The starting design is an antibody Fv that sits against the strands of a DUF2442 domain-containing protein from Betaproteobacteria, reaching the neighbouring loops and a helix. All structures and binding effects described here are computed, not measured.

Target: MAMSEQSIQAALDKGRQLDQVQPKAIAVRIAATRLILRFDNGAEVTVPVALLPDAVASAVPQDAAHVVIEGGGHHLYWPNLDAGLYIPGLCARATFGELAQAA

Starting design: VH: QVELVQSGAEVKKPGESLKISCKGSGYNFGKYDMGWVRQAPGKGLEWMGEILLKHDEQEYSPSFQGQVTISADKSISTAYLQWSSLKASDTAMYYCARLHGVLGYFDYWGQGTLVTVSS VL: DIALTQPASVSGSPGQSITISCTGTSSDIGNYNSVSWYQQHPGKAPKLMIYEVSKRPSGVSNRFSGSKSGNTASLTISGLQAEDEADYYCSSLTGIYLGIVFGGGTKLTVL

Folding the sequences together gives this model.
Amino acid sequence: MAMSEQSIQAALDKGRQLDQVQPKAIAVRIAATRLILRFDNGAEVTVPVALLPDAVASAVPQDAAHVVIEGGGHHLYWPNLDAGLYIPGLCARATFGELAQAA
Amino acid sequence: QVELVQSGAEVKKPGESLKISCKGSGYNFGKYDMGWVRQAPGKGLEWMGEILLKHDEQEYSPSFQGQVTISADKSISTAYLQWSSLKASDTAMYYCARLHGVLGYFDYWGQGTLVTVSS
Amino acid sequence: DIALTQPASVSGSPGQSITISCTGTSSDIGNYNSVSWYQQHPGKAPKLMIYEVSKRPSGVSNRFSGSKSGNTASLTISGLQAEDEADYYCSSLTGIYLGIVFGGGTKLTVL
């Protein structure tokens, strides 16, 4: 069954609402086997490189190290790999795994 | 107060091994990273590498990968820098420094350990 | 091997302002907001003066300020004093390898 126009608009409104309340990443670094994020609320989150997209996890160190924060603090992008990821999704998978997907 | 105290000066011959230490106090040692920085006589600062103490993992500069070993013993709040076979070109001052890993800066520095390698 | 570019030396008179530049690439200074500056007096360990481009640690005089534009960072020292005479190093995270890079250092002379 195709989604109604009202259901599509509700999903878009939810996305905008989450963007407004989610912490924004303000610093990122890869060191050793870790991706490290600093957020504007003072939190630091460390995620294993193995949880990153395969293109990043298998890349040479120079390409993996070149990462930027985009999307108002909610996305990571690797210019040399043309790879990206959604930061809140990564953090949820790193902590809750399958449970985060069900929510 | 945060303090990093390094082991004393060393005079060595080429081919000898060496392990120098850096003891941290006044803070939660295992919650921060520790970097090692070399300064050859009359030269600038060079980042050698670091240990991510939360994860017990190391990252090395390409110039030093395979040349030294960085390690730590968290039970005594001590980081180490180690050579299996010293060369004359290893003559330098060696600093440990507390590292804020994601932001890439060193806020507290040890006093330095002078290593002299000569016949 | 890879270093940020700093002038070898700069000089100024007491009371004046001076600026030390630190030039990298889009893979380090241009990519990261991780520029830090260290002061080193002869025979002493380096001391952190500026971090995250423009922040001062507690106990560092507000005469020291930092900024960046594009791939170039700057340390400015206002109201220059004799005790400011030292070597100054910049550093940044780099995308060339998983690590940190220092500048070559600048000797500041107060005349």
């Amino acid at each position: 069954m195709a989604m109604s126009e009202q259901s599509i608009q509700a999903a878009l409104d939810k996305g905008r609402q989450l963007d407004q309340v989610q912490p924004k990443a303000i610093a990122v670094r890869i060191a050793a086997t870790r991706l490290i994020l600093r957020f504007d609320n003072g939190a630091e989150v460390t995620v294993p490189v193995a949880l990153l997209p395969d293109a990043v996890a298998s890349a040479v160190p120079q390409d993996a190290a070149h990462v930027v924060i985009e999307g108002g603090g909610h996305h990571l992008y690797w210019p040399n790999l043309d790879a990206g990821l959604y930061i809140p999704g990564l953090c949820a998978r790193a902590t809750f795994g399958e449970l985060a997907q069900a929510a | 107060q945060v303090e990093l105290v390094q082991s004393g000066a060393e005079v060595k011959k080429p081919g000898e091994s060496l392990k120098i230490s850096c003891k941290g106090s006044g803070y939660n040692f295992g919650k921060y990273d520790m970097g090692w920085v070399r300064q050859a006589p009359g030269k600038g600062l060079e980042w050698m590498g670091e240990i991510l103490l939360k994860h017990d993992e190391q990252e090395y500069s390409p110039s030093f990968q395979g040349q030294v070993t960085i390690s730590a013993d968290k039970s005594i709040s001590t980081a180490y820098l180690q050579w299996s076979s010293l060369k004359a070109s290893d003559t330098a001052m060696y600093y440990c420094a507390r590292l804020h890993g994601v932001l890439g800066y060193f806020d507290y520095w040890g006093q330095g350990t002078l290593v002299t390698v000569s016949s | 091997d890879i270093a940020l570019t700093q002038p070898a030396s700069v000089s100024g008179s007491p009371g004046q302002s001076i600026t030390i530049s630190c030039t990298g690439t889009s893979s380090d200074i241009g990519n990261y907001n991780s520029v830090s500056w260290y002061q080193q007096h002869p025979g002493k360990a380096p001391k952190l003066m500026i971090y995250e481009v423009s922040k001062r640690p507690s106990g560092v005089s507000n005469r020291f300020s930092g900024s960046k534009s594009g791939n170039t960072a700057s340390l400015t020292i206002s109201g220059l004093q004799a005790e400011d005479e030292a070597d100054y190093y910049c550093s940044s995270l780099t995308g060339i390898y998983l690590g940190i890079v220092f500048g070559g250092g600048t000797k500041l002379t107060v005349l």

Numbering runs sequentially along each chain. Heavy-chain CDR-H2 meets the target around Ala31 to Arg34, and its Glu50 and Glu57 form salt bridges with target Arg29 and Arg34, respectively. In CDR-H3, heavy-chain Val102 and Leu103 rest on the strands. Light-chain Asn31 and Tyr32 hydrogen-bond to the target backbone at Val67 and Ala65, respectively.

## Light-chain Leu98 to isoleucine

What is isoleucine in place of light-chain Leu98 likely to do to binding?

Prediction: Likely diminish it. Leucine nestles against target Ile30, Pro61 and Ala65, whereas the variant cannot be placed reliably on the target. Branching nearer the backbone may suit this hydrophobic patch less well. The starting design remains the running best.

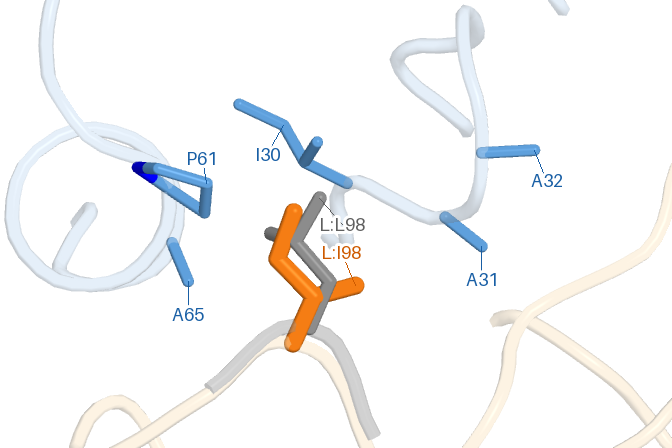
Isoleucine (orange) in place of light-chain Leu98 (gray), with target Ile30, Pro61, Ala65 and neighbours in blue. Throughout, dashed lines are the polar contacts of just the one model drawn; some don't hold up in repeat predictions, and the text doesn't count them.

## Light-chain Gly95 to asparagine

If asparagine were put in place of light-chain Gly95, would binding suffer?

Prediction: No, it would improve. Glycine only grazes target Gln62, Ala65 and His66, while asparagine settles against the latter two. The added packing apparently outweighs the loss of the hydrogen bond from light-chain Asn31 to target Val67. This variant becomes the running best.

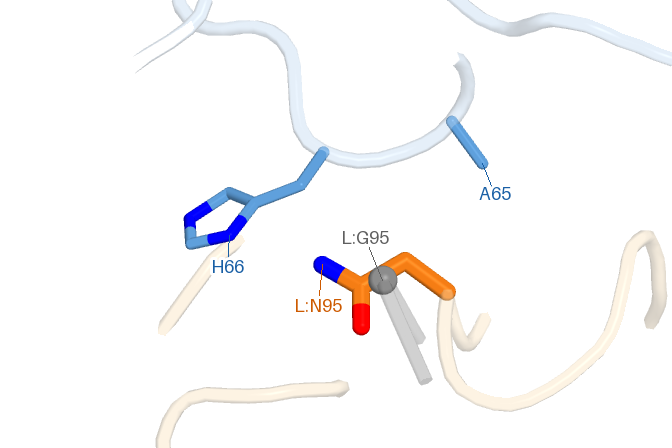
Asparagine in place of light-chain Gly95, beside target Ala65 and His66.

## Light-chain Asn31 to histidine

Which direction does affinity move with histidine in place of light-chain Asn31?

Prediction: Upward. In the running best, this asparagine merely brushes target Val67 and Val68. Histidine restores the hydrogen bond to the Val67 backbone, perhaps because its ring reaches farther. Light-chain His31 is carried forward alongside Asn95.

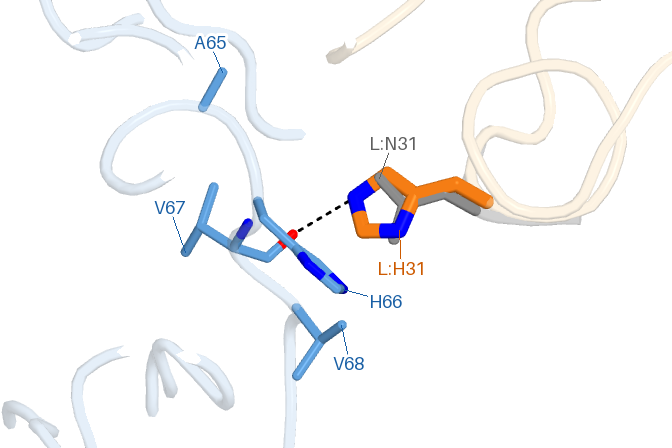
Histidine in place of light-chain Asn31, with target Ala65 through Val68.

## Light-chain His31 to valine

Is binding impaired by valine in place of light-chain His31?

Prediction: Yes, it is impaired. Valine's side chain cannot hydrogen-bond to the backbone of target Val67, and it only skims target His66 and Val68. The missing bond probably accounts for the decline, and histidine stays.

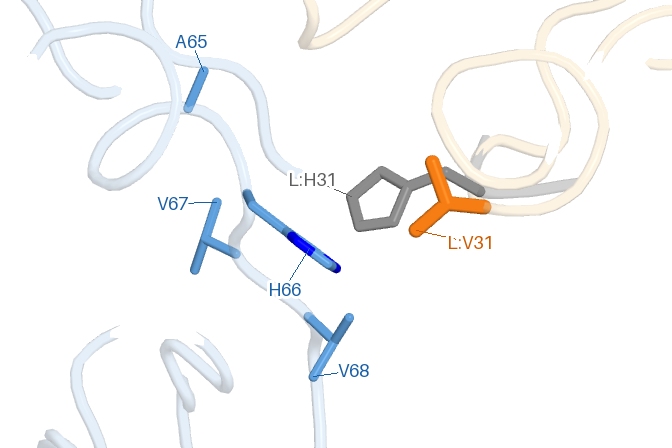
Valine in place of light-chain His31, with target Ala65 through Val68.

## Heavy-chain His55 to tyrosine

What happens to binding with tyrosine in place of heavy-chain His55?

Prediction: It gets weaker. Both rings lie against target Arg34 and Thr46, so the contacts do not explain the difference. The running best keeps histidine.

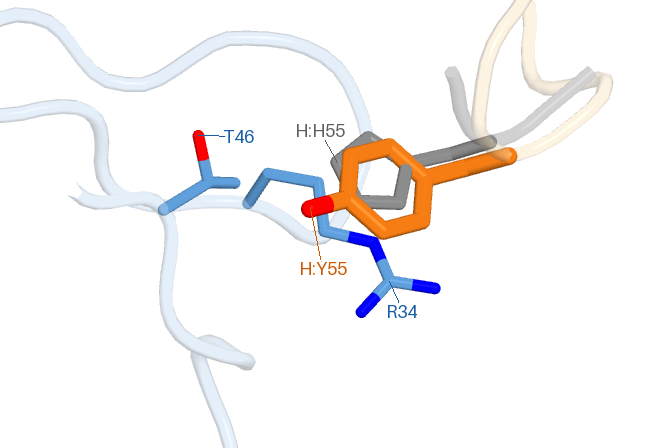
Tyrosine in place of heavy-chain His55, beside target Arg34 and Thr46.

## Light-chain His31 to glycine

What is glycine in place of light-chain His31 likely to do to binding?

Prediction: Likely reduce it. The hydrogen bond to target Val67 disappears, and glycine makes no lasting contact of its own. As with valine, this suggests that the position needs a polar side chain that reaches the target backbone. Histidine is retained.

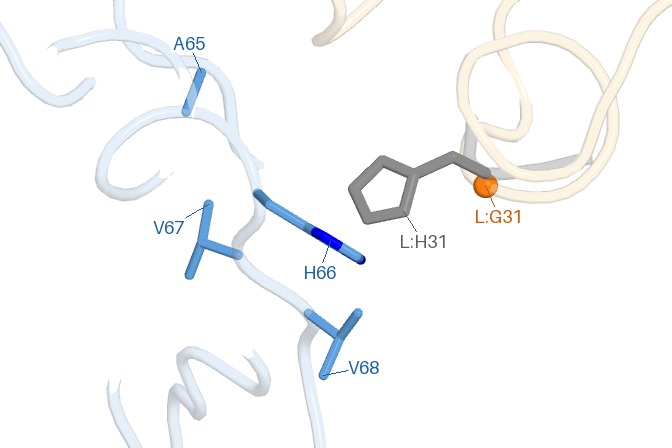
Glycine in place of light-chain His31, with target Ala65 through Val68.

## Light-chain Leu93 to tryptophan

With tryptophan in place of light-chain Leu93, would binding suffer?

Prediction: Yes, severely. Leucine leans on target Arg29, which also engages heavy-chain Glu50 and Gly101. The variant yields no trustworthy bound structure, so crowding of that arginine by the large ring is only a possible explanation. Leucine stays.

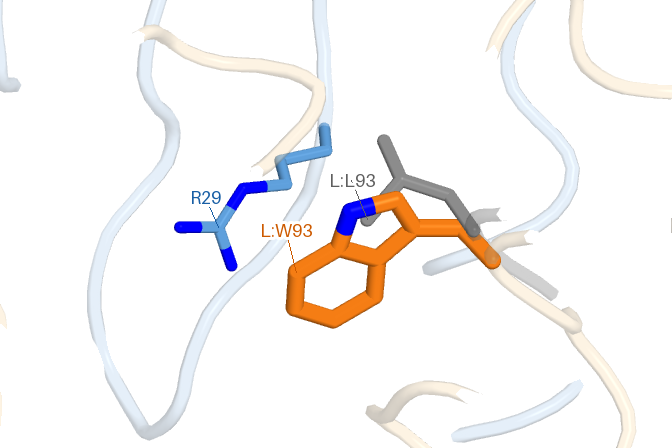
Tryptophan in place of light-chain Leu93, beside target Arg29.

## Heavy-chain Val102 to tryptophan

Which way does affinity move with tryptophan in place of heavy-chain Val102?

Prediction: Steeply downward. Valine fits among target Ala27, Val28, Ile36, Leu37, Arg38 and Glu44. How the variant would sit is uncertain, but a site that suits compact valine plausibly lacks room for tryptophan. The running best is unchanged.

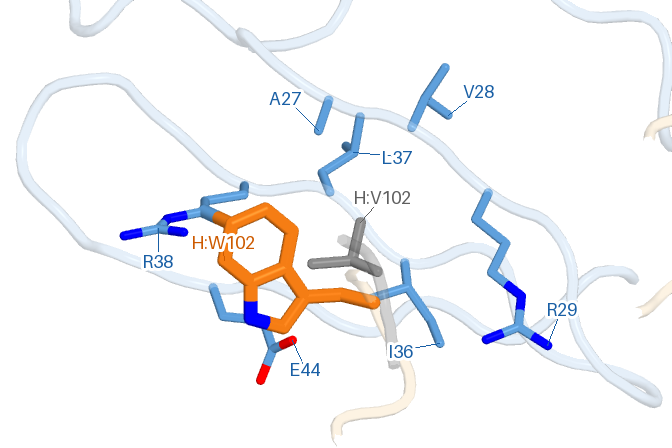
Tryptophan in place of heavy-chain Val102, with target Ala27 through Arg29, Ile36 through Arg38, and Glu44.

## Heavy-chain Leu52 to isoleucine

Is binding impaired by isoleucine in place of heavy-chain Leu52?

Prediction: Yes, it is. Leucine touches target Ala31 and Arg34, while isoleucine keeps only Ala31. Heavy-chain Glu57 also loses its hydrogen bond to the target Thr33 backbone, and heavy-chain Val102 its contact with target Leu37. Side-chain shape seems to matter even at equal size, and leucine is kept.

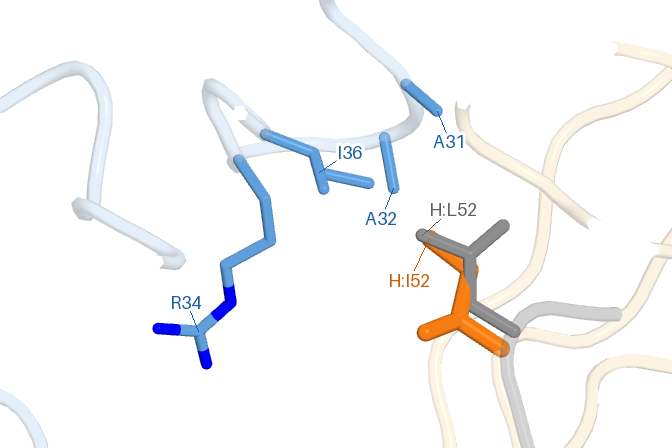
Isoleucine in place of heavy-chain Leu52, with target Ala31, Ala32, Arg34 and Ile36.

## Light-chain Tyr32 to tryptophan

What happens to binding if we go with tryptophan in place of light-chain Tyr32?

Prediction: It weakens. Tyrosine by now only grazes target Val28 and Ala65, and tryptophan adds just a faint touch of Val67. Elsewhere, heavy-chain Leu103 shifts from target Arg38 to Ala27, while Arg38 gains a salt bridge with light-chain Glu52 but comes near the positive light-chain Lys55. That rearrangement may be a net cost. Tyrosine remains.

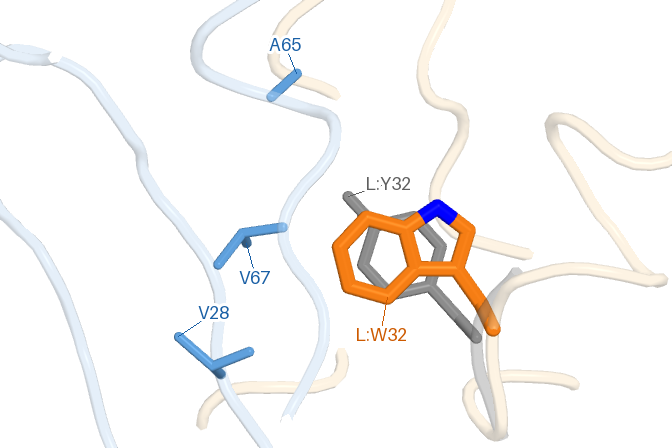
Tryptophan in place of light-chain Tyr32, with target Val28, Ala65 and Val67.

## Heavy-chain His55 to aspartate

What is aspartate in place of heavy-chain His55 likely to do to binding?

Prediction: Likely diminish it greatly. Aspartate adds a salt bridge to target Arg34 but gives up histidine's contact with Thr46. Heavy-chain Leu52 picks up target Ala32, while heavy-chain Val102 and Leu103 lose target Leu37 and Arg38, respectively. The charge pair apparently cannot repay the lost packing, and histidine stays.

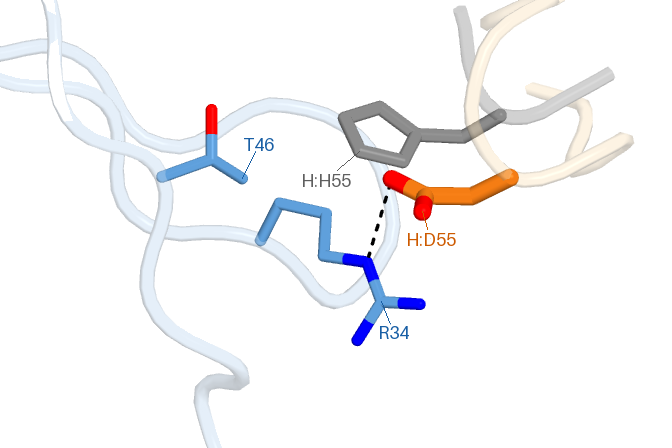
Aspartate in place of heavy-chain His55, beside target Arg34 and Thr46.

## Heavy-chain Glu57 to aspartate

If aspartate stood in place of heavy-chain Glu57, would binding suffer?

Prediction: Yes, by a wide margin. Aspartate preserves the hydrogen bonds to target Thr33 but loses both the packing and the salt bridge with target Arg34. Being one carbon shorter, it probably cannot span both residues. Glutamate is retained.

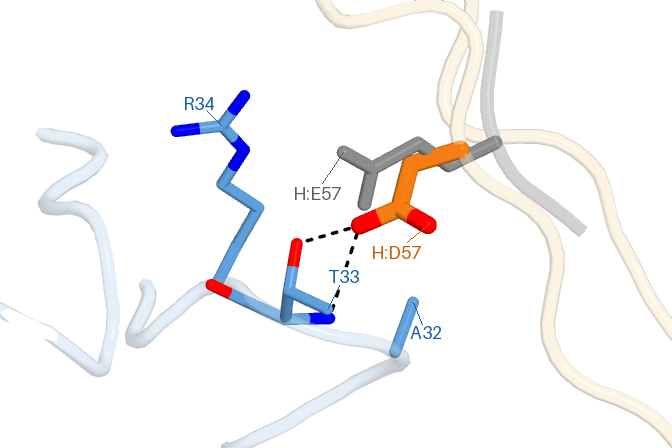
Aspartate in place of heavy-chain Glu57, with target Ala32, Thr33 and Arg34.

## Heavy-chain Glu59 to tyrosine

Where does affinity go with tyrosine in place of heavy-chain Glu59?

Prediction: Sharply downward. Glutamate hydrogen-bonds to the backbone of target Ala32. No dependable binding arrangement emerges with tyrosine, whose bulky ring may be unable to reproduce that bond to the loop. The running best keeps glutamate.

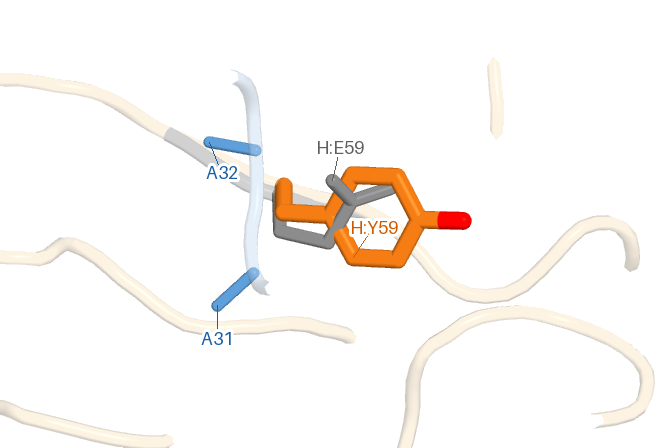
Tyrosine in place of heavy-chain Glu59, beside target Ala31 and Ala32.

## Heavy-chain Gly101 to aspartate

Is binding impaired by aspartate in place of heavy-chain Gly101?

Prediction: Yes, heavily. Glycine's backbone hydrogen bond to target Arg29 is lost, and the new negative charge lies near target Glu44, so lost bonding and repulsion probably both contribute. Target Arg38 also pairs with light-chain Glu52 while approaching the like-charged light-chain Lys55. Glycine stays.

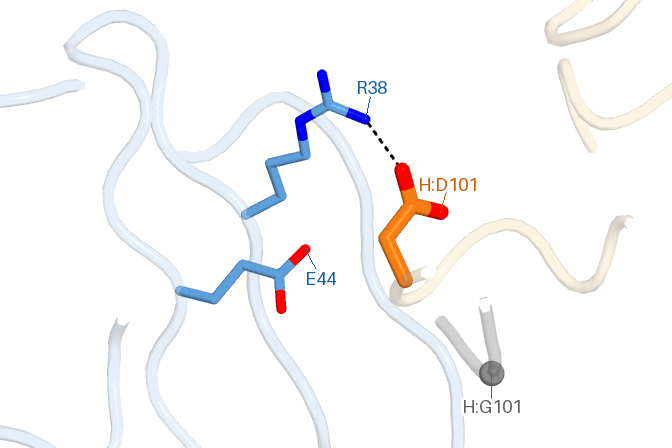
Aspartate in place of heavy-chain Gly101, with the old binder laid onto the new pose beside target Arg38 and Glu44.

## Heavy-chain Leu103 to glutamate

What happens to binding with glutamate in place of heavy-chain Leu103?

Prediction: It improves. Leucine simply rests against target Arg38, whereas glutamate forms a salt bridge with it. Matching the arginine's charge seems worth more than the packing given up, including that of heavy-chain Val102 on target Glu44. This variant becomes the running best.

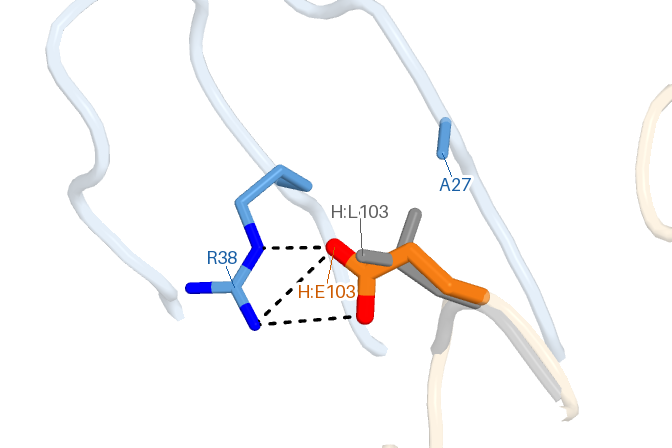
Glutamate in place of heavy-chain Leu103, with target Ala27 and Arg38.

## Which design ranks highest?

The overall best combines light-chain His31 and Asn95 with heavy-chain Glu103. It is predicted to bind far better than the starting design, and its interface is modelled with confidence.

Final design: VH: QVELVQSGAEVKKPGESLKISCKGSGYNFGKYDMGWVRQAPGKGLEWMGEILLKHDEQEYSPSFQGQVTISADKSISTAYLQWSSLKASDTAMYYCARLHGVEGYFDYWGQGTLVTVSS VL: DIALTQPASVSGSPGQSITISCTGTSSDIGHYNSVSWYQQHPGKAPKLMIYEVSKRPSGVSNRFSGSKSGNTASLTISGLQAEDEADYYCSSLTNIYLGIVFGGGTKLTVL

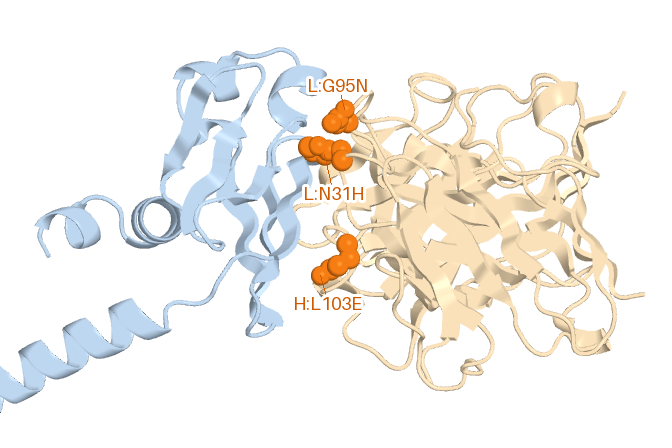
The whole final complex, with the target pale blue, the binder pale orange and the side chains that differ from the start as orange spheres.

## What does this target want from a binder?

The predictions favor glutamates at heavy-chain positions 50, 57 and 103, paired with target Arg29, Arg34 and Arg38, respectively. They also favor hydrogen bonds to the target's loop backbone from heavy-chain Glu59 and light-chain His31, and glycine at heavy-chain 101, whose backbone bonds to target Arg29.

The preferred packing comes from modestly sized hydrophobic residues, heavy-chain Leu52 and Val102 and light-chain Leu93 and Leu98, together with heavy-chain His55 against target Arg34 and Thr46 and light-chain Asn95 against target Ala65.

In the heavy chain, the predictions argue against tryptophan at 102, tyrosine at 55 or 59, and isoleucine at 52. In the light chain, they disfavor tryptophan at 32 or 93, isoleucine at 98, and valine or glycine at 31. Negative charge appears to help only with suitable reach and placement: despite the target's arginines, aspartate at heavy-chain 55, 57 or 101 is expected to weaken binding greatly.